The nanobody covers a patch of D,D-heptose 1,7-bisphosphate phosphatase (Bacteroidota/Chlorobiota group) made up of a helix, the loop before it and a neighbouring strand. The surface mixes acidic side chains with exposed hydrophobic ones.

Target sequence: MNKALFLDRDGIVNRRIVGGYVRTPEEFELLDDVLPLIRAGRRAGMLLVLITNQQGVGKELMTDDELDDVHDHMQAMLAVRAGTMLDDIYVCTDLEGSGSLRRKPNPGMLLEAIADHDIDPGESWFVGDSISDAQAGRSAGVRTLLVGAFPPDAADVVVATLDTATKKIFGDL

Starting nanobody: QVQLVESGGGLVQAGGSLRLSCAASGFTRKGLLMYWYRQAPGKEREWVAAIVSLLPYIEYADSVKGRFTISRDNAKNTVYLQMNSLKPEDTAVYYCYVQGSRNYWGQGTQVTVSA

Computed backbone of the complex, before any changes:
């Protein structure tokens, strides 16, 4: 069985657009502090898997092709800046309130990835910046880490910064 | 050429049983979250059961718990819905659904439960 580092996209890999969506490569701003986390996950032999809700596509505010362009851009930046790309990307375009089992806080995307890649969820981490990330991770049996201002019981680990996240998961490498 | 093909619908009296099948083909991923949805006349589609391929992970809507059983045959890429203790309110078109890079719906199979 494989170990995985699951990552949320908005607020973890790229800067979140408050009240909107990253719709083009030009709007995608990489968060430099994710780079040590990605490098550490790769060095530890973990699969690097993105798990992202993208209802901007479901709302028709952007197309599937535009989202693909954003993700191609993200992977190119990571290849240059981190020395590696992510191994896979799972996207849910379902709308909030739709009852989707794939959309976080439901675990569907994580469960798909676990099945696809023969992942051991108990030896894996999901790093996110919202309560829905921790809820999805728990429902899939994955260890959870939230970055931001959260109560200590909102996830298995709560930290203020991505740099601290790397140290908590992998120690002082 | 992704395809989802449902079968096994029909007319049955209340209290009876039916078994629906959904054959999936053309998918490149192994770990699929596969749903059964239903749509009754004049109602919105609603999910009733879901299963993840290759994992023992199953979910049911409250309205069907204890009466419906979802299962799979991974060798045939087929998901089944065993519907027991059927009620007139279970009358609907039943659809198989998978979300991947796109939303994939089957054509549906009619289930009619007479009083």
């Amino acid at each position: 069985m494989n170990k995985a580092l699951f990552l949320d996209r908005d607020g973890i890999v790229n800067r979140r657009i408050v009240g909107g969506y990253v719709r083009t490569p030009e709007e995608f701003e990489l968060l430099d502090d994710v780079l040590p986390l990605i490098r550490a996950g790769r060095r530890a032999g973990m699969l690097l898997v993105l798990i992202t809700n993208q209802q901007g596509v479901g709302k028709e505010l952007m197309t599937d092709d535009e989202l693909d362009d954003v993700h191609d851009h993200m992977q190119a930046m990571l290849a240059v800046r981190a020395g590696t790309m992510l191994d896979d990307i799972y996207v849910c375009t379902d709308l909030e309130g739709s009852g989707s089992l794939r959309r976080k806080p439901n675990p569907g995307m994580l469960l798909e990835a676990i099945a696809d890649h023969d992942i051991d969820p108990g030896e894996s981490w999901f790093v996110g910046d919202s309560i829905s990330d921790a809820q999805a991770g728990r429902s899939a049996g994955v260890r959870t880490l939230l970055v931001g201002a959260f109560p200590p019981d909102a996830a298995d680990v709560v930290v203020a910064t991505l740099d601290t996240a790397t140290k908590k998961i992998f120690g002082d490498l | 050429q992704v395809q989802l093909v449902e079968s096994g619908g029909g007319l049955v009296q209340a209290g009876g049983s039916l078994r629906l099948s959904c054959a999936a083909s053309g998918f490149t991923r192994k770990g699929l979250l596969m749903y059964w949805y239903r749509q009754a006349p004049g109602k919105e589609r609603e999910w009733v059961a879901a299963i993840v391929s290759l994992l023992p992970y199953i979910e049911y809507a409250d309205s069907v718990k204890g009466r419906f059983t979802i299962s799979r045959d991974n060798a045939k890429n087929t998901v089944y819905l065993q519907m027991n203790s059927l009620k007139p309110e279970d009358t609907a078109v039943y659809y198989c659904y998978v979300q991947g890079s796109r939303n994939y719906w089957g054509q549906g199979t009619q289930v009619t439960v007479s009083a």

Every structure here is a model, and every gain, loss or tie in binding is calculated rather than measured. Residues are numbered sequentially along each chain, not by an antibody scheme. Mutations are always in the nanobody, and the parent is the best design so far.

## Q99Y

Q99Y, in CDR3, is predicted to weaken binding greatly. The parent's glutamine hydrogen-bonds to target D94 and R102 and lies against that arginine. The mutant has no reliable pose, perhaps because a rigid ring cannot replace the amide in this setting.

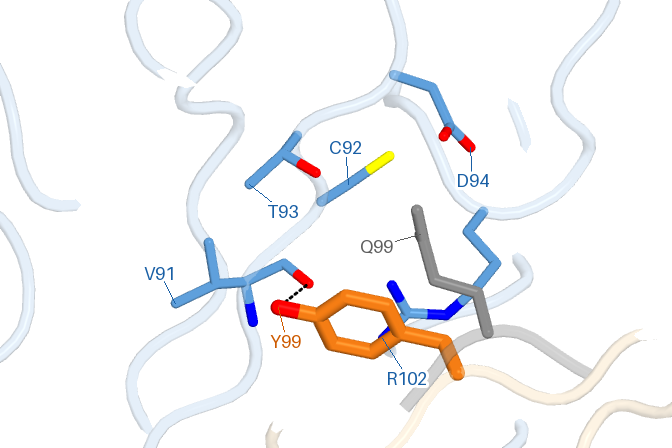
Q99Y beside target T93, D94 and R102, with the old side chain gray, the new one orange and target residues blue. Throughout, dashed lines are the polar contacts of just the one model drawn; some don't hold up in repeat predictions, and the text doesn't count them.

## Y57V

The CDR2 mutant Y57V is a much poorer predicted binder. The tyrosine rests on target P107 and L111, and with valine the model finds no convincing placement. A short, branched side chain probably cannot reach across this hydrophobic surface.

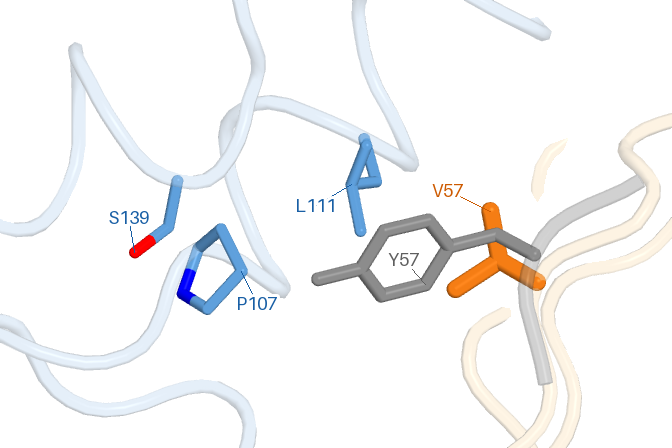
Y57V with target P107, L111 and S139.

## L54A/S101G

Together, L54A in CDR2 and S101G in CDR3 are predicted to weaken binding. The alanine gives up leucine's glancing contact with target A115, while the glycine brushes target D64, where serine had no steady partner. Such marginal contacts explain little.

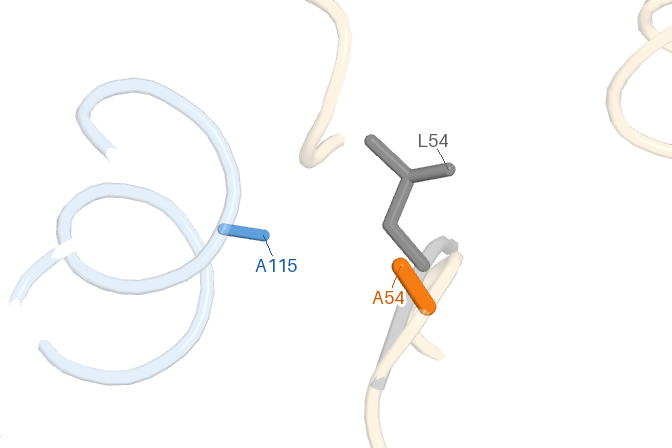
L54A next to target A115.

## L32H/L33N/Y35V

Changing CDR1 with L32H/L33N/Y35V gives a far poorer predicted binder. In the parent, L32 only grazes target E112, but L33 packs against target L101, R102 and E112. The nanobody's Y35 covers target L101 and hydrogen-bonds to the backbone of target L101 and R102. The mutant cannot be placed with confidence, plausibly because so much of that packing is removed at once.

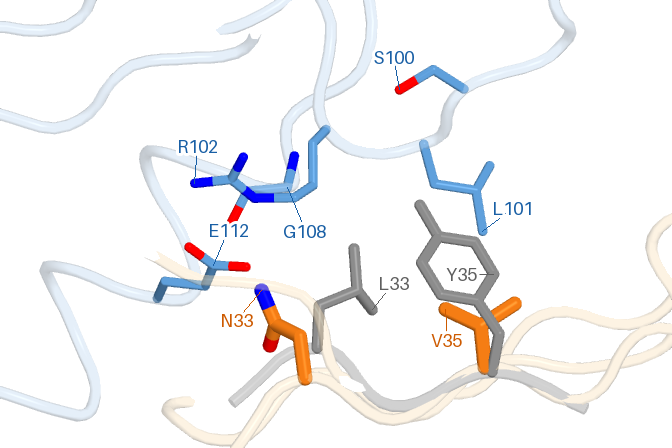
L33N and Y35V, laid onto the parent's pose, near target L101, R102 and E112.

## L33E/L55I

L33E/L55I is predicted to weaken binding sharply, and its pose is uncertain. Glutamate would put a negative charge beside target E112. Isoleucine changes the shape of the CDR2 leucine that fits against target L111, I114 and A115. Either could be responsible.

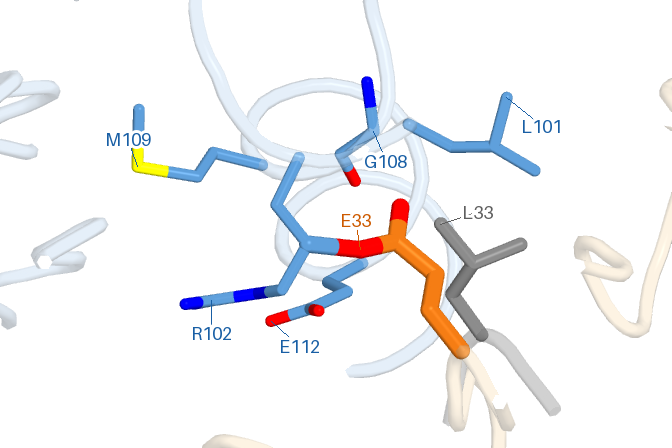
L33E among target L101, R102 and E112.

## Y35T/V52N

With Y35T/V52N, the nanobody is a much poorer predicted binder. Threonine is probably too short to reach the target backbone as tyrosine does, and asparagine puts a polar amide where CDR2's V52 meets target L111. No dependable pose emerges to distinguish these effects.

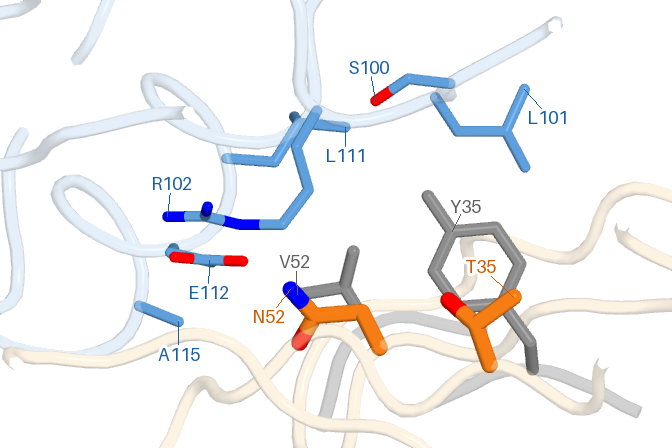
Y35T and V52N with target L101, R102, L111 and E112.

## Y35F/L54K

Y35F/L54K is predicted to weaken binding severely. Phenylalanine keeps the ring but lacks the hydroxyl that bonds to the target backbone, while lysine brings a charge near target A115. The pose is unresolved, and with both mutations present we cannot single out the hydroxyl.

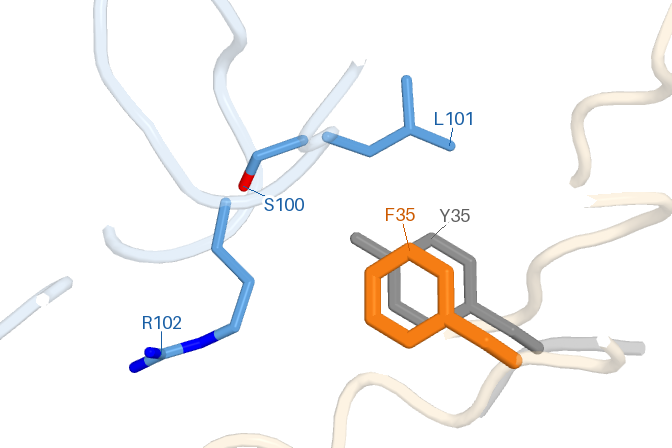
Y35F alongside target S100, L101 and R102.

## L32I

L32I leaves predicted binding essentially unchanged, so the parent stays. Both side chains just skim target E112, suggesting that this peripheral position tolerates a similar hydrophobic residue.

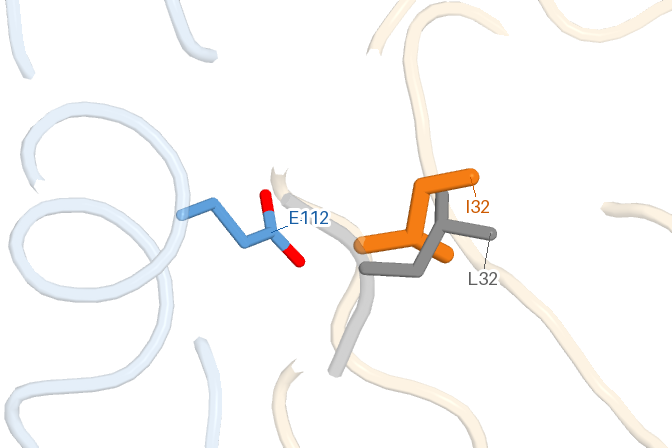
L32I beside target E112.

## Y57W

Y57W is a better predicted binder and becomes the parent. Tryptophan keeps the packing on target L111, though not on P107, and the nanobody's Y35 loses its hydrogen bond to the backbone of target R102. Those contacts do not explain the gain, although a broader ring may cover the leucine more effectively.

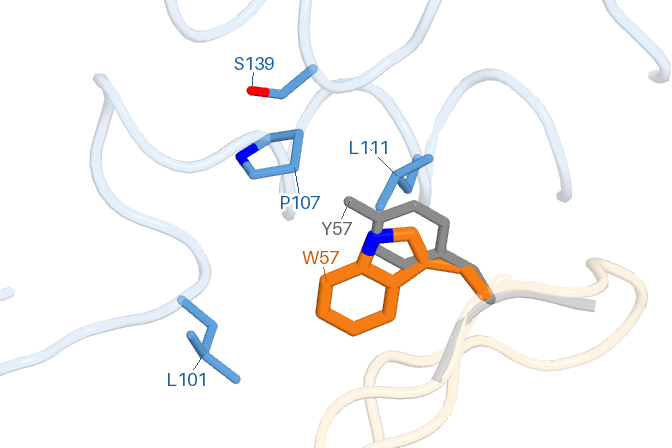
Y57W with target L101, P107 and L111.

## G31N/S53R/L54F

G31N/S53R/L54F is predicted to weaken binding greatly, leaving no trustworthy pose. CDR1's G31 hydrogen-bonds through its backbone to target D116, an approach that a side chain might obstruct. In CDR2, S53 and L54 lie at the edge of target A115, where larger replacements could also crowd the interface.

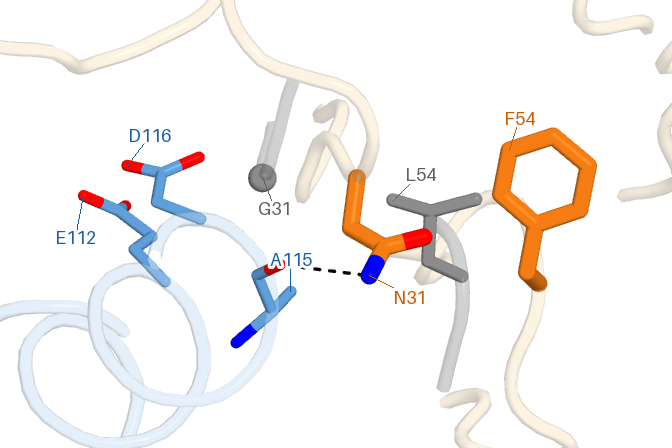
G31N and L54F near target E112, A115 and D116.

## Q99Y/G100L

The CDR3 pair Q99Y/G100L is predicted to strengthen binding, and both mutations are carried forward. Tyrosine trades glutamine's hydrogen bond to target D94 for packing on T93, while still lying against target R102. The leucine has no steady contact, where glycine grazed that arginine. Elsewhere, framework W47 gains a hydrogen bond to the backbone of target G99, W57 reaches target L101, and the nanobody's own R102 settles against target D64.

Q99Y alone fared badly in the starting design, so its effect seems to depend on context. L100 may reshape the loop, or W57 may help accommodate the tyrosine.

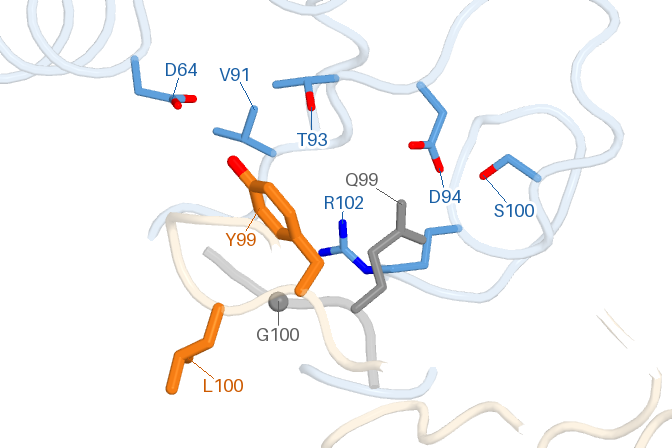
Q99Y and G100L with target D64, T93, D94 and R102.

## G31F/L55V/R102P

G31F/L55V/R102P is a far poorer predicted binder. Phenylalanine adds bulk near target D116, and valine shortens the side chain covering target L111, I114 and A115. Proline removes the CDR3 arginine's salt bridges to target D64, D65 and D68. Any of these could explain why the model cannot settle on a pose.

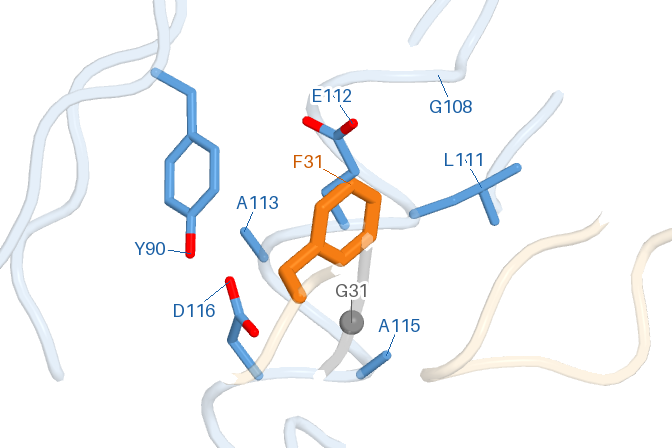
G31F, laid onto the parent's pose, near target E112, A115 and D116.

## L54A

On its own, L54A is predicted to weaken binding. Alanine grazes target A115 much as leucine does, and the visible change is in CDR1. There, R29 leaves target D88 and Y90 and forms a salt bridge with target E112. The local contacts offer no clear cause for the loss.

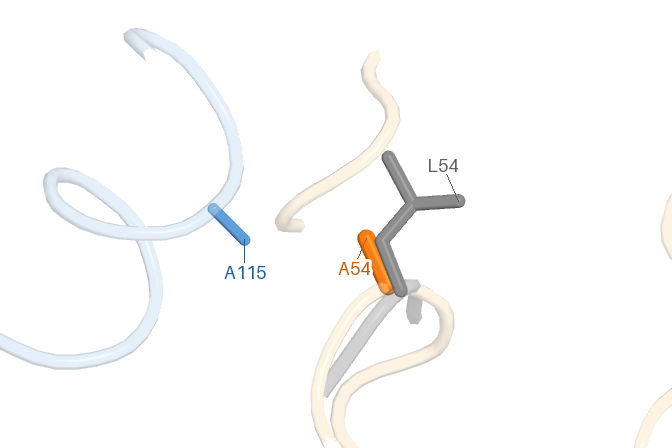
L54A opposite target A115.

## V52L/L54A/P56G

V52L/L54A/P56G, all in CDR2, is a better predicted binder and takes over as parent. The longer L52 packs on target E112 as well as L111. A54 still only brushes target A115, and position 56 has no steady contact before or after. In CDR1, K30 now packs against target A115 and D116, and R29 again moves from target D88 and Y90 to E112.

Since L54A alone gives that same arginine shift and does worse, the benefit probably involves the longer leucine, the more flexible glycine or both.

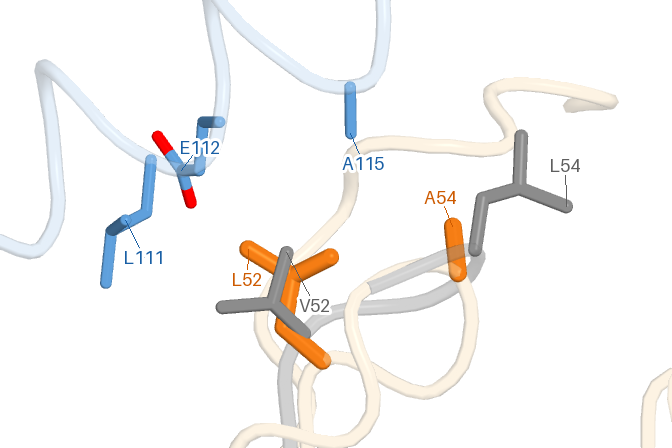
V52L and L54A with target L111, E112 and A115.

## W57F

W57F is predicted to weaken binding. In this parent, tryptophan spans target L101, P107 and L111, whereas phenylalanine keeps only L111. The nanobody's L33 also loses its packing on target R102. Taken with the valine and tyrosine results, this suggests that the site rewards a large aromatic surface.

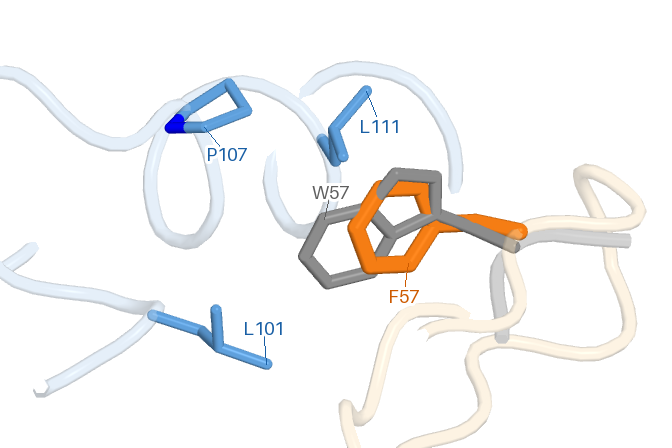
W57F against target L101, P107 and L111.

## L33M/L52S

L33M/L52S makes a much poorer predicted binder. Methionine packs on target L111 and E112 but lacks leucine's contact with target R102 and its backbone hydrogen bond to E112. Serine leaves target L111 and E112 and merely skims A115. R29 loses its salt bridges, and K30 comes away from target A115. New hydrogen bonds, from Y35 to target E112 and Y37 to target D94, apparently do not compensate.

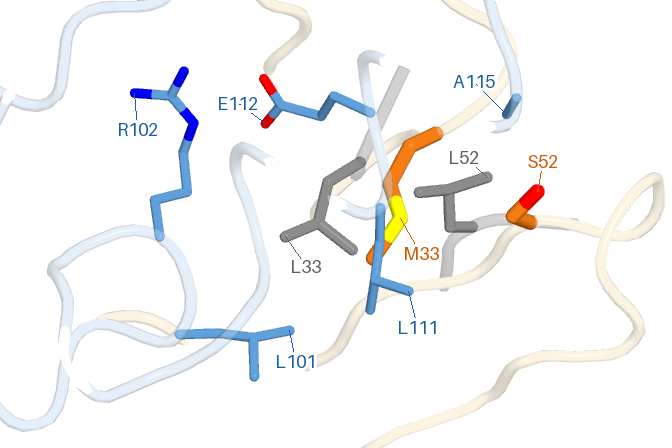
L33M and L52S with target R102, L111, E112 and A115.

## L33F/Y99S

Combining L33F with Y99S is predicted to weaken binding. Phenylalanine lies on target G108, L111 and E112, giving up target R102 and the backbone bond to E112. Serine still packs on target R102 and adds a hydrogen bond to it. However, W47 loses its bond to target G99 and W57 leaves target L101, so a looser hold on that loop may be the cost.

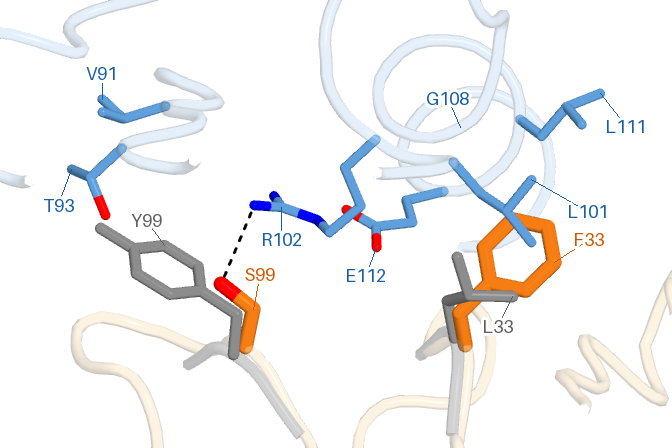
L33F and Y99S with target R102, G108, L111 and E112.

## R29S

R29S is predicted to weaken binding greatly. Arginine forms salt bridges with target E112 and D116 and packs against the latter, while serine offers only a hydrogen bond to D116. As the sole mutation, it points to the value of a long, positive side chain at this acidic helix face.

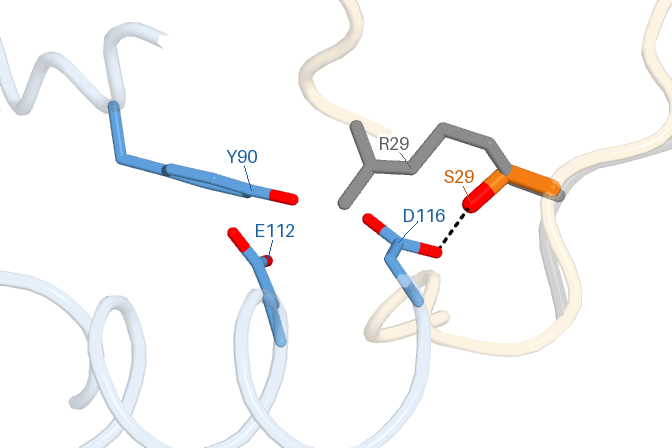
R29S near target Y90, E112 and D116.

## What this target wants

The best design carries V52L/L54A/P56G/Y57W/Q99Y/G100L. It is a far better predicted binder than the start, with a confidently modelled interface.

Final nanobody: QVQLVESGGGLVQAGGSLRLSCAASGFTRKGLLMYWYRQAPGKEREWVAAILSALGWIEYADSVKGRFTISRDNAKNTVYLQMNSLKPEDTAVYYCYVYLSRNYWGQGTQVTVSA

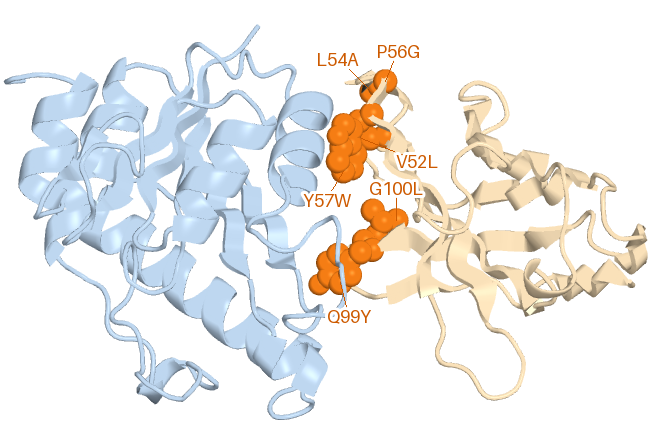
The final complex, with the target pale blue, the nanobody pale orange and the side chains that differ from the start as orange spheres.

The predictions favor hydrophobic coverage of target L101, P107 and L111, flanked by positive charge. The clearest evidence, from single mutations, is for nanobody W57 across that hydrophobic patch and R29 against target E112 and D116.

Other preferences come from combined mutations and are less certain. They favor leucines at nanobody positions 33, 52 and 55 along the helix, glycine at 31 beside target D116, and tyrosine at 35 on target L101. In CDR3, they favor arginine at 102 facing target D64, D65 and D68, and Y99 against target R102 when accompanied by L100 and W57.

The models argue against shrinking nanobody position 57, removing the charge at 29, putting polar residues at 33 or 52, and adding bulk at 31. They also caution against judging a mutation in only one setting: Q99Y and L54A each lower predicted binding alone, yet both belong to the best design.